The target is a DUF4913 domain-containing protein from Corynebacterium.

Target sequence: MEPMIHQSVSDFVKQTIATAIGDTVLEAVNAKLEDPDFSDEFEMIVGSEIEKLTTITTAPEPQFKSVVEFVDRFIRPMYATTRSGQDRVNWSRKWYTHPEAVTRLNALWRTYEHLRSRDEDGFLEEFLRVHADYHMRQIMSEDGVFAQCSARDTASVPLPAEPAHSPTPTQ

Starting binder sequence: SEELERAYNRFQFALSRFRDDPDSDEARADLTEAFESLLYAMLKNGKSAESVALLMASFDAEVEEILRNR

Here is the predicted structure of the unmutated complex.
Amino acid sequence: MEPMIHQSVSDFVKQTIATAIGDTVLEAVNAKLEDPDFSDEFEMIVGSEIEKLTTITTAPEPQFKSVVEFVDRFIRPMYATTRSGQDRVNWSRKWYTHPEAVTRLNALWRTYEHLRSRDEDGFLEEFLRVHADYHMRQIMSEDGVFAQCSARDTASVPLPAEPAHSPTPTQ
Amino acid sequence: SEELERAYNRFQFALSRFRDDPDSDEARADLTEAFESLLYAMLKNGKSAESVALLMASFDAEVEEILRNR
Repeated sequence: MEPMIHQSVSDFVKQTIATAIGDTVLEAVNAKLEDPDFSDEFEMIVGSEIEKLTTITTAPEPQFKSVVEFVDRFIRPMYATTRSGQDRVNWSRKWYTHPEAVTRLNALWRTYEHLRSRDEDGFLEEFLRVHADYHMRQIMSEDGVFAQCSARDTASVPLPAEPAHSPTPTQ
Repeated sequence: SEELERAYNRFQFALSRFRDDPDSDEARADLTEAFESLLYAMLKNGKSAESVALLMASFDAEVEEILRNR
């Protein structure tokens, strides 16, 4: 019986989204609620505080509504090149299909909004110097994820792995 | 969101077509494009980067499974 193997990818997408956000928080809360050293009232208070930490209820409205908007309105203009020809830039037109790039650019977007909320007038120097330049250098470097992507996008290839094995007769 | 729902439905349709005819270059190309549009729509609608990255791995595995069973 393998019902999960036959589940549609569309159902998997819905399940993955709900599970990644909800189940991680729920598992943390449930672990605390089952700890014998906590009172019921304390455990409910802790669970409530964990839930607040997973939302941005006290943060100001973000300047960019998504990592997509952040990339299009900030990153792409900020790291524009003066070199001619798009095939001279280590960048992918389909950056969102590269897990490393998605992860780094999303982290930059969240860091941008966080730093801006603390110091709207002064945050940008720290953001560019400490955070943005580092990650952009990583993904745009000659040996980075986008090195082979300017003329034609080339898919990211996971690092190889070998499954754990039973001892195999070598002779 | 309505954009995410449309991308999701297009992806479901393309996947169904590919399952029905895995040797079709057109079905495979349409599936790839629909999946790329779904990733974009998810990110545009604020879904987590971790979920998007996991979905990419799961999609590769699903395509391999379909091809293995054709």

All structures and binding effects described here are inferred by computation, not observed.

The first mutant, E36L, replaces a helix 2 glutamate that lies against target Lys94 and Thr97 and forms a salt bridge with the lysine. After this substitution, the binder is predicted to bind far more loosely. No reliable complex emerges, plausibly because leucine cannot pair with the lysine's charge.

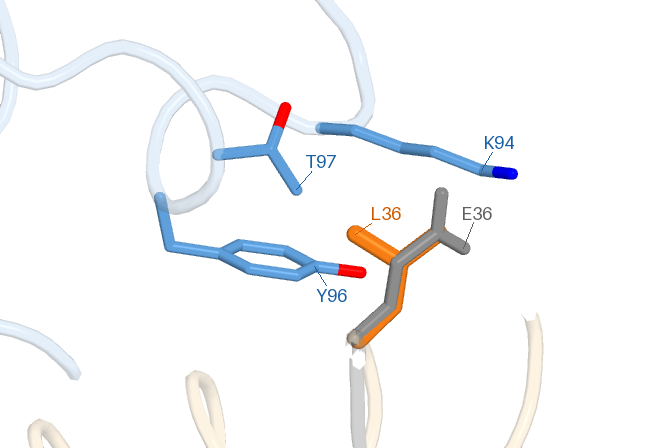
E36L overlaid on the parent's pose near target Lys94 and Thr97, with the old side chain gray, the new one orange and target residues blue. Dashes in these pictures mark polar contacts in a single prediction; the text counts only contacts that most of the models share.

The next mutant combines L43N, A53Y, M56Y and S58F. Binder Leu43 nestles among target Val67, Trp95, Tyr96 and Val102; on helix 3, Ala53 grazes target Pro99, Met56 covers Thr97 and Pro99, and Ser58 has no stable partner. The set is predicted to destabilize binding severely. Its placement is uncertain, and a polar asparagine in hydrophobic surroundings is one possible cause.

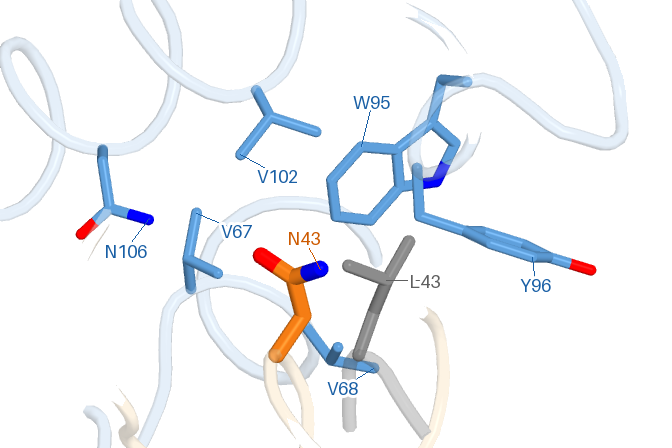
L43N beside target Val67, Trp95, Tyr96 and Val102.

R19W, L43R, K44D and E65D alter the same leucine, its neighbor Lys44, which rests on target Val68, and two positions outside the interface. With these, the binder appears in prediction to bind much less tightly. No dependable pose results; burying arginine's charge would probably be costly, although that substitution is not isolated.

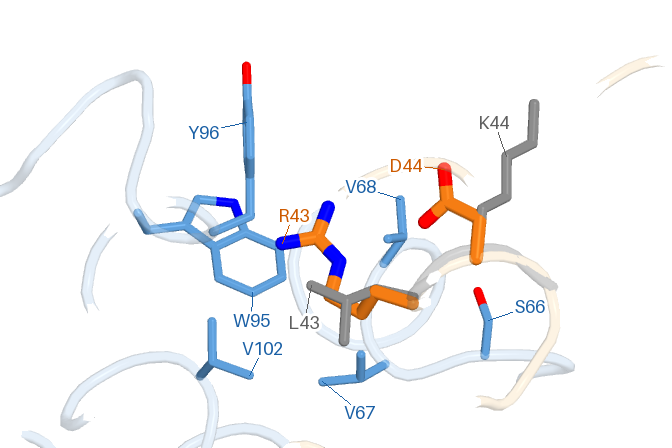
L43R and K44D overlaid on the parent's pose near target Val67, Val68 and Trp95.

Q12T changes a helix 1 glutamine with no lasting target contact. It is flagged as a possible no-op for predicted affinity, and the parent stays. The pose moves, but threonine likewise finds no partner.

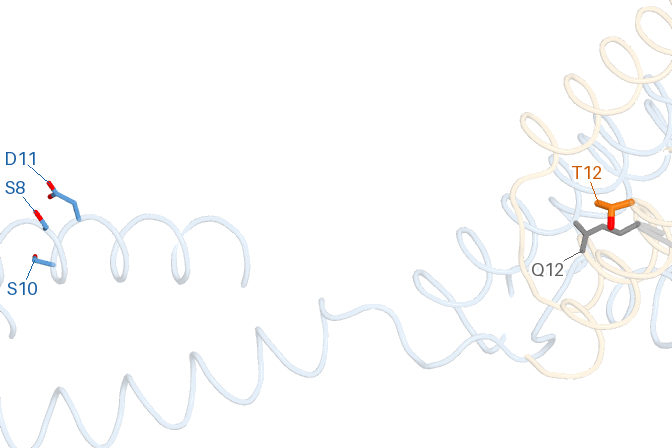
Q12T with target Ser8, Ser10 and Asp11.

L43M alone changes the leucine seated among target Val67, Trp95, Tyr96 and Val102. Afterward, the binder is expected to bind far more loosely. The complex cannot be placed reliably even though methionine is hydrophobic, suggesting that this site needs leucine's branched shape as well.

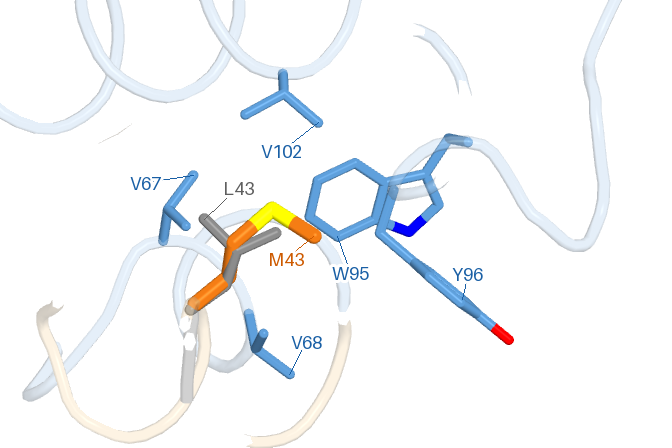
L43M overlaid on the parent's pose among target Val67, Trp95, Tyr96 and Val102.

Y40F, A49S, S51D and S58T come together. Binder Tyr40 lies against target Val68 and Tyr96, Ala49 meets target Val102 and Asn106, and neither serine engages the target. The computed verdict is destabilizing for binding. The new residues keep the same partners, so contacts do not explain the loss.

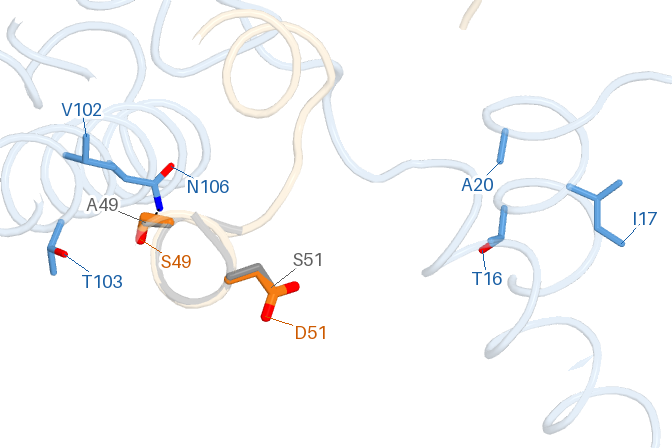
A49S and S51D with target residues including Val102 and Asn106.

Y40R, A49I, A53W and M56K revisit the binder's contacts with target Val68 and Tyr96, Val102 and Asn106, and Pro99 and Thr97. With them, the modelled binder appears to bind less tightly. In a shifted pose, Ile49 keeps its partners, Arg40 adds a salt bridge to target Asp72 and Trp53 reaches target Pro99 and Thr103, but Lys56 only brushes Thr97. The gains may not repay the lost aromatic ring and methionine packing.

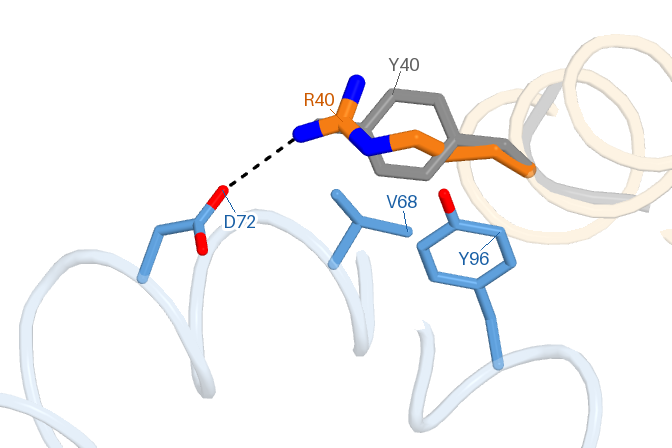
Y40R with target Val68, Asp72 and Tyr96.

Y8K, K47W, S51L and E62R all replace residues without persistent target contacts. They are flagged for a possible loss of predicted affinity. The binder moves: Lys8 hydrogen-bonds to the backbone of target Thr19 and Ala20, Trp47 meets target Ala20 and Ile21, Leu51 meets target Phe42, and Arg62 pairs with target Glu27. This other surface seems to offer no advantage.

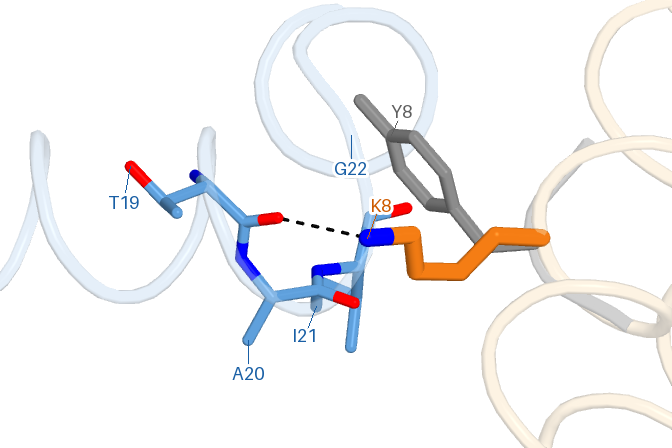
Y8K near target Thr19, Ala20 and Ile21, with the old binder overlaid on the new pose.

L15E, K44A, M56E and E62Y alter two uninvolved positions, along with the contacts from Lys44 to target Val68 and from Met56 to target Thr97 and Pro99. After these substitutions, the binder is predicted to bind about as before, and the parent stays. Ala44 and Glu56 keep those partners. As the pose shifts, Glu15 pairs with target Lys14 and Tyr62 meets target Ser10 and Val13, while binder Leu39 loses target Thr97. Gains and losses may cancel.

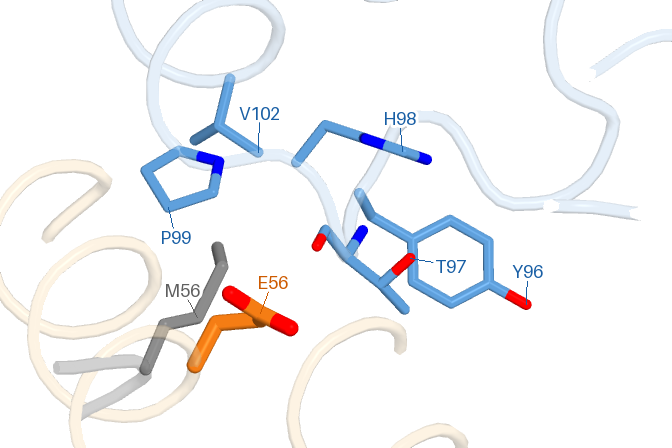
M56E with target Thr97, His98 and Pro99.

A53V enlarges the helix 3 alanine that only skims target Pro99. The substitution is predicted to stabilize binding, and this mutant becomes the parent. The pose adjusts, and valine sits against both Pro99 and Val102, probably filling hydrophobic space that alanine leaves empty.

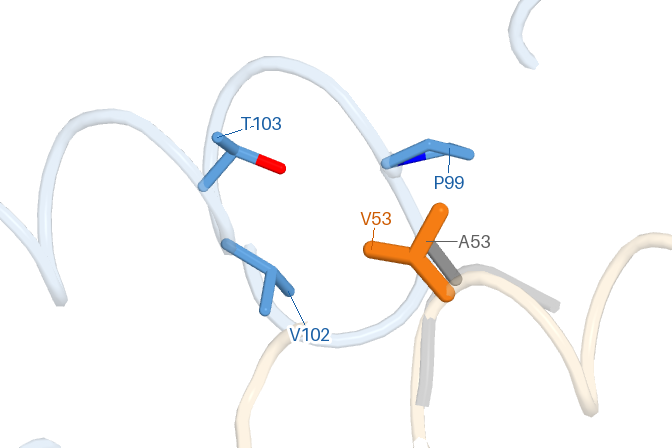
A53V with target Pro99, Val102 and Thr103.

E36D, Y40W, K44Y and V53H change the binder's contacts with target Lys94 and Thr97, Val68 and Tyr96, and Pro99 and Val102. With this set, the binder appears in the model to bind less tightly. In a shifted pose, Asp36 keeps the salt bridge, binder Glu33 joins it, and Trp40 and Tyr44 retain their partners. His53 hydrogen-bonds to target Thr103 but leaves Val102, perhaps a poor exchange.

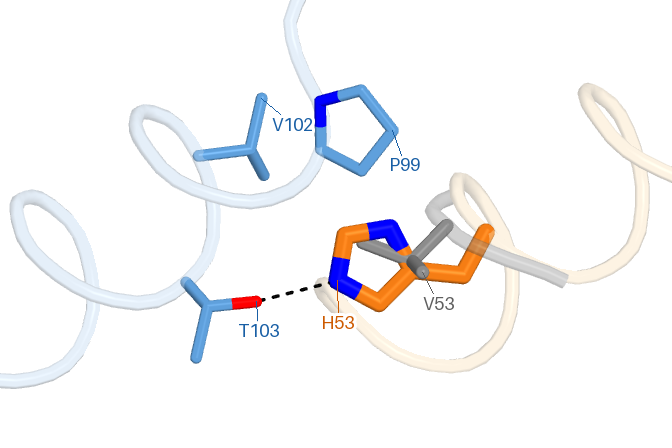
V53H with target Pro99, Val102 and Thr103.

Y40L removes the binder's aromatic ring from target Val68 and Tyr96. It is flagged for a possible drop in predicted affinity. Leucine touches the same residues in an altered pose, but presumably matches them less well than tyrosine does.

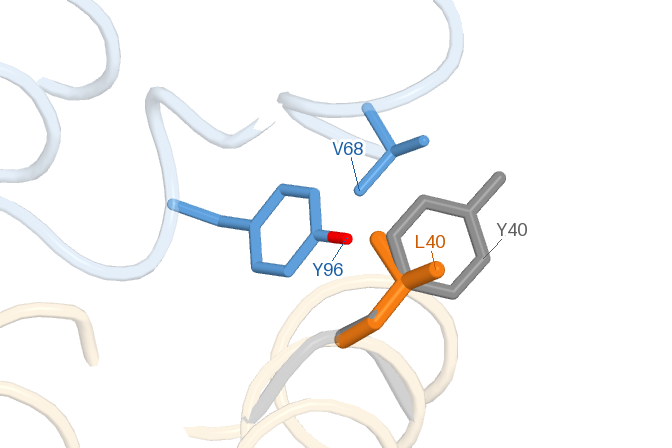
Y40L near target Val68 and Tyr96, with the old binder overlaid on the new pose.

L38Y, L55F, F59Y and D60H change helix 2 and helix 3 residues that have no steady hold on the target. After these substitutions, the binder is predicted to bind more tightly, and all are carried into the new parent. None engages the target itself, but the pose shifts and binder Leu39 gains target Tyr96. Altered packing between the binder's helices may be responsible, though no single substitution can be credited.

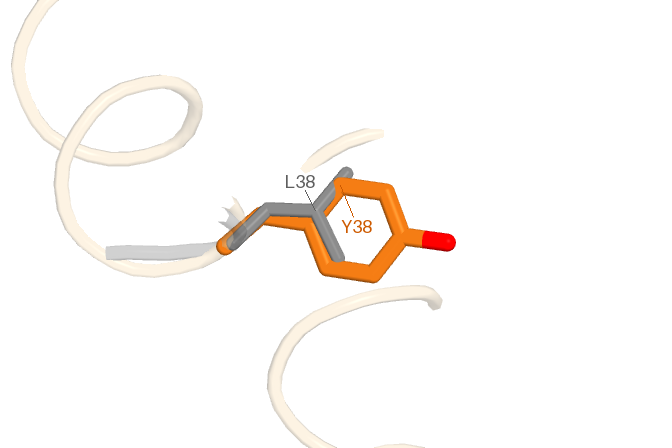
L38Y, with no target residue near enough to draw.

L43A, K44S, V53S and M56I affect the leucine's hydrophobic site and the contacts with target Val68, Thr97, Pro99 and Val102. The computed verdict is strongly destabilizing for binding. Ser44 and Ile56 keep their partners, but Ala43 and Ser53 merely graze the target, and binder Leu39 loses Tyr96. Binder Val52 reaches target Val102, yet the smaller side chains probably leave the interface underfilled.

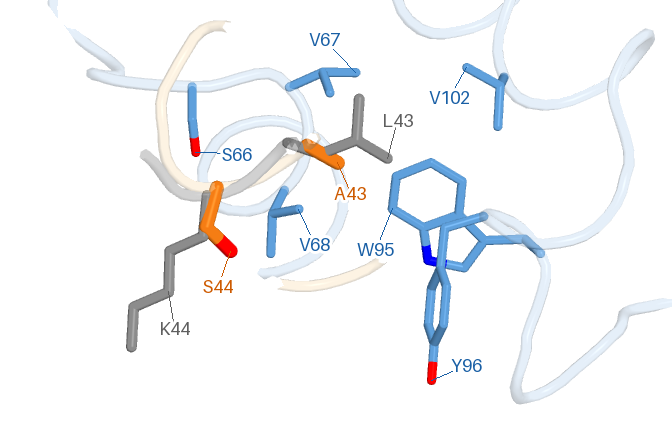
L43A and K44S with target Val67, Val68, Trp95 and Tyr96.

E36M, Y40A, L43S and M56L replace the salt bridge partner of target Lys94 and the side chains covering target Val67, Val68, Trp95, Tyr96, Pro99 and Val102. With these, the binder is expected to bind far less tightly. No trustworthy pose is found, consistent with losing the charge pair and much hydrophobic surface at once.

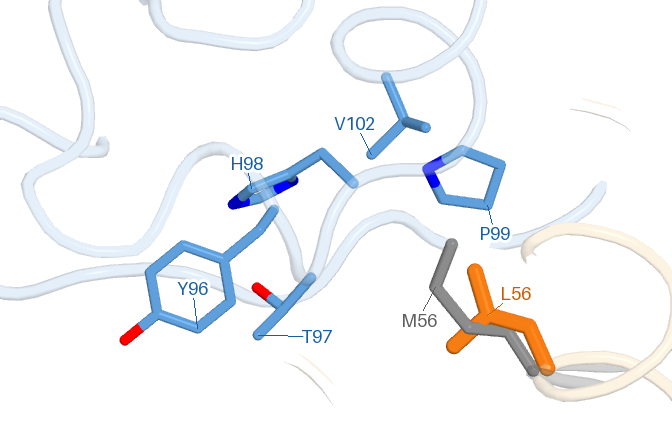
M56L overlaid on the parent's pose near target Thr97 and Pro99.

E36Q, L39I, L43Q and M56Q again alter the salt bridge, the leucine's site and the methionine over target Thr97 and Pro99, plus Leu39 against target Tyr96 and Thr97. They are flagged for a possible large loss of predicted affinity. The pose shifts, Ile39 keeps its partners, and Gln36 only hydrogen-bonds to Lys94. Gln43 bonds to the Tyr96 backbone but abandons Val67 and Trp95, Gln56 loses Thr97, and binder Val53 loses Val102. Hydrogen bonds seem a poor replacement for charge pairing and hydrophobic fit.

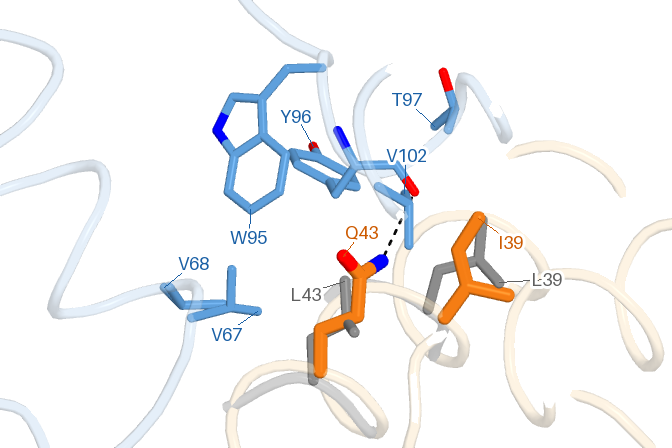
L43Q and L39I with target Val67, Trp95, Tyr96 and Thr97.

The best design overall carries L38Y, A53V, L55F, F59Y and D60H. It is predicted to bind far better than the starting binder, through a confidently modelled interface.

Final binder sequence: SEELERAYNRFQFALSRFRDDPDSDEARADLTEAFESYLYAMLKNGKSAESVVLFMASYHAEVEEILRNR

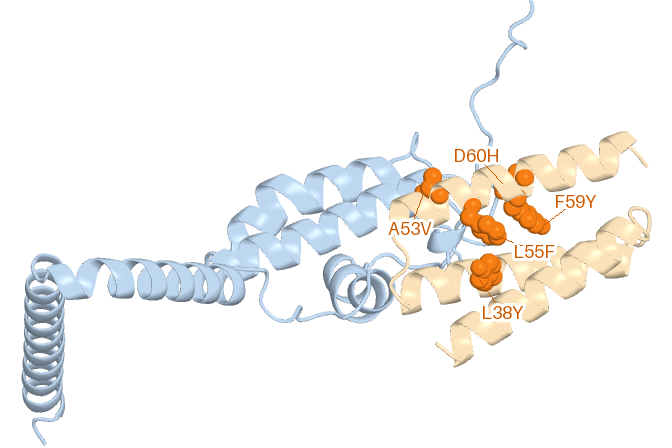
The final complex, with the target pale blue, the binder pale orange and side chains that differ from the start as orange spheres.

For this target, the predictions favor a hydrophobic face on binder helices 2 and 3, edged by a salt bridge. Position 43 needs leucine against target Val67, Trp95, Tyr96 and Val102; every mutant replacing it fares far worse, even with methionine alone. Position 36 favors an acid beside target Lys94, position 40 tyrosine against target Val68 and Tyr96, and position 53 a compact, nonpolar valine against target Pro99 and Val102. Binder Leu39, Lys44, Ala49 and Met56 complete the face, with 44 and 56 apparently more tolerant, and residues outside it may help indirectly. The predictions argue against removing the charge at 36, shrinking the central side chains or making them polar, and counting on extra hydrogen bonds or distant contacts to compensate.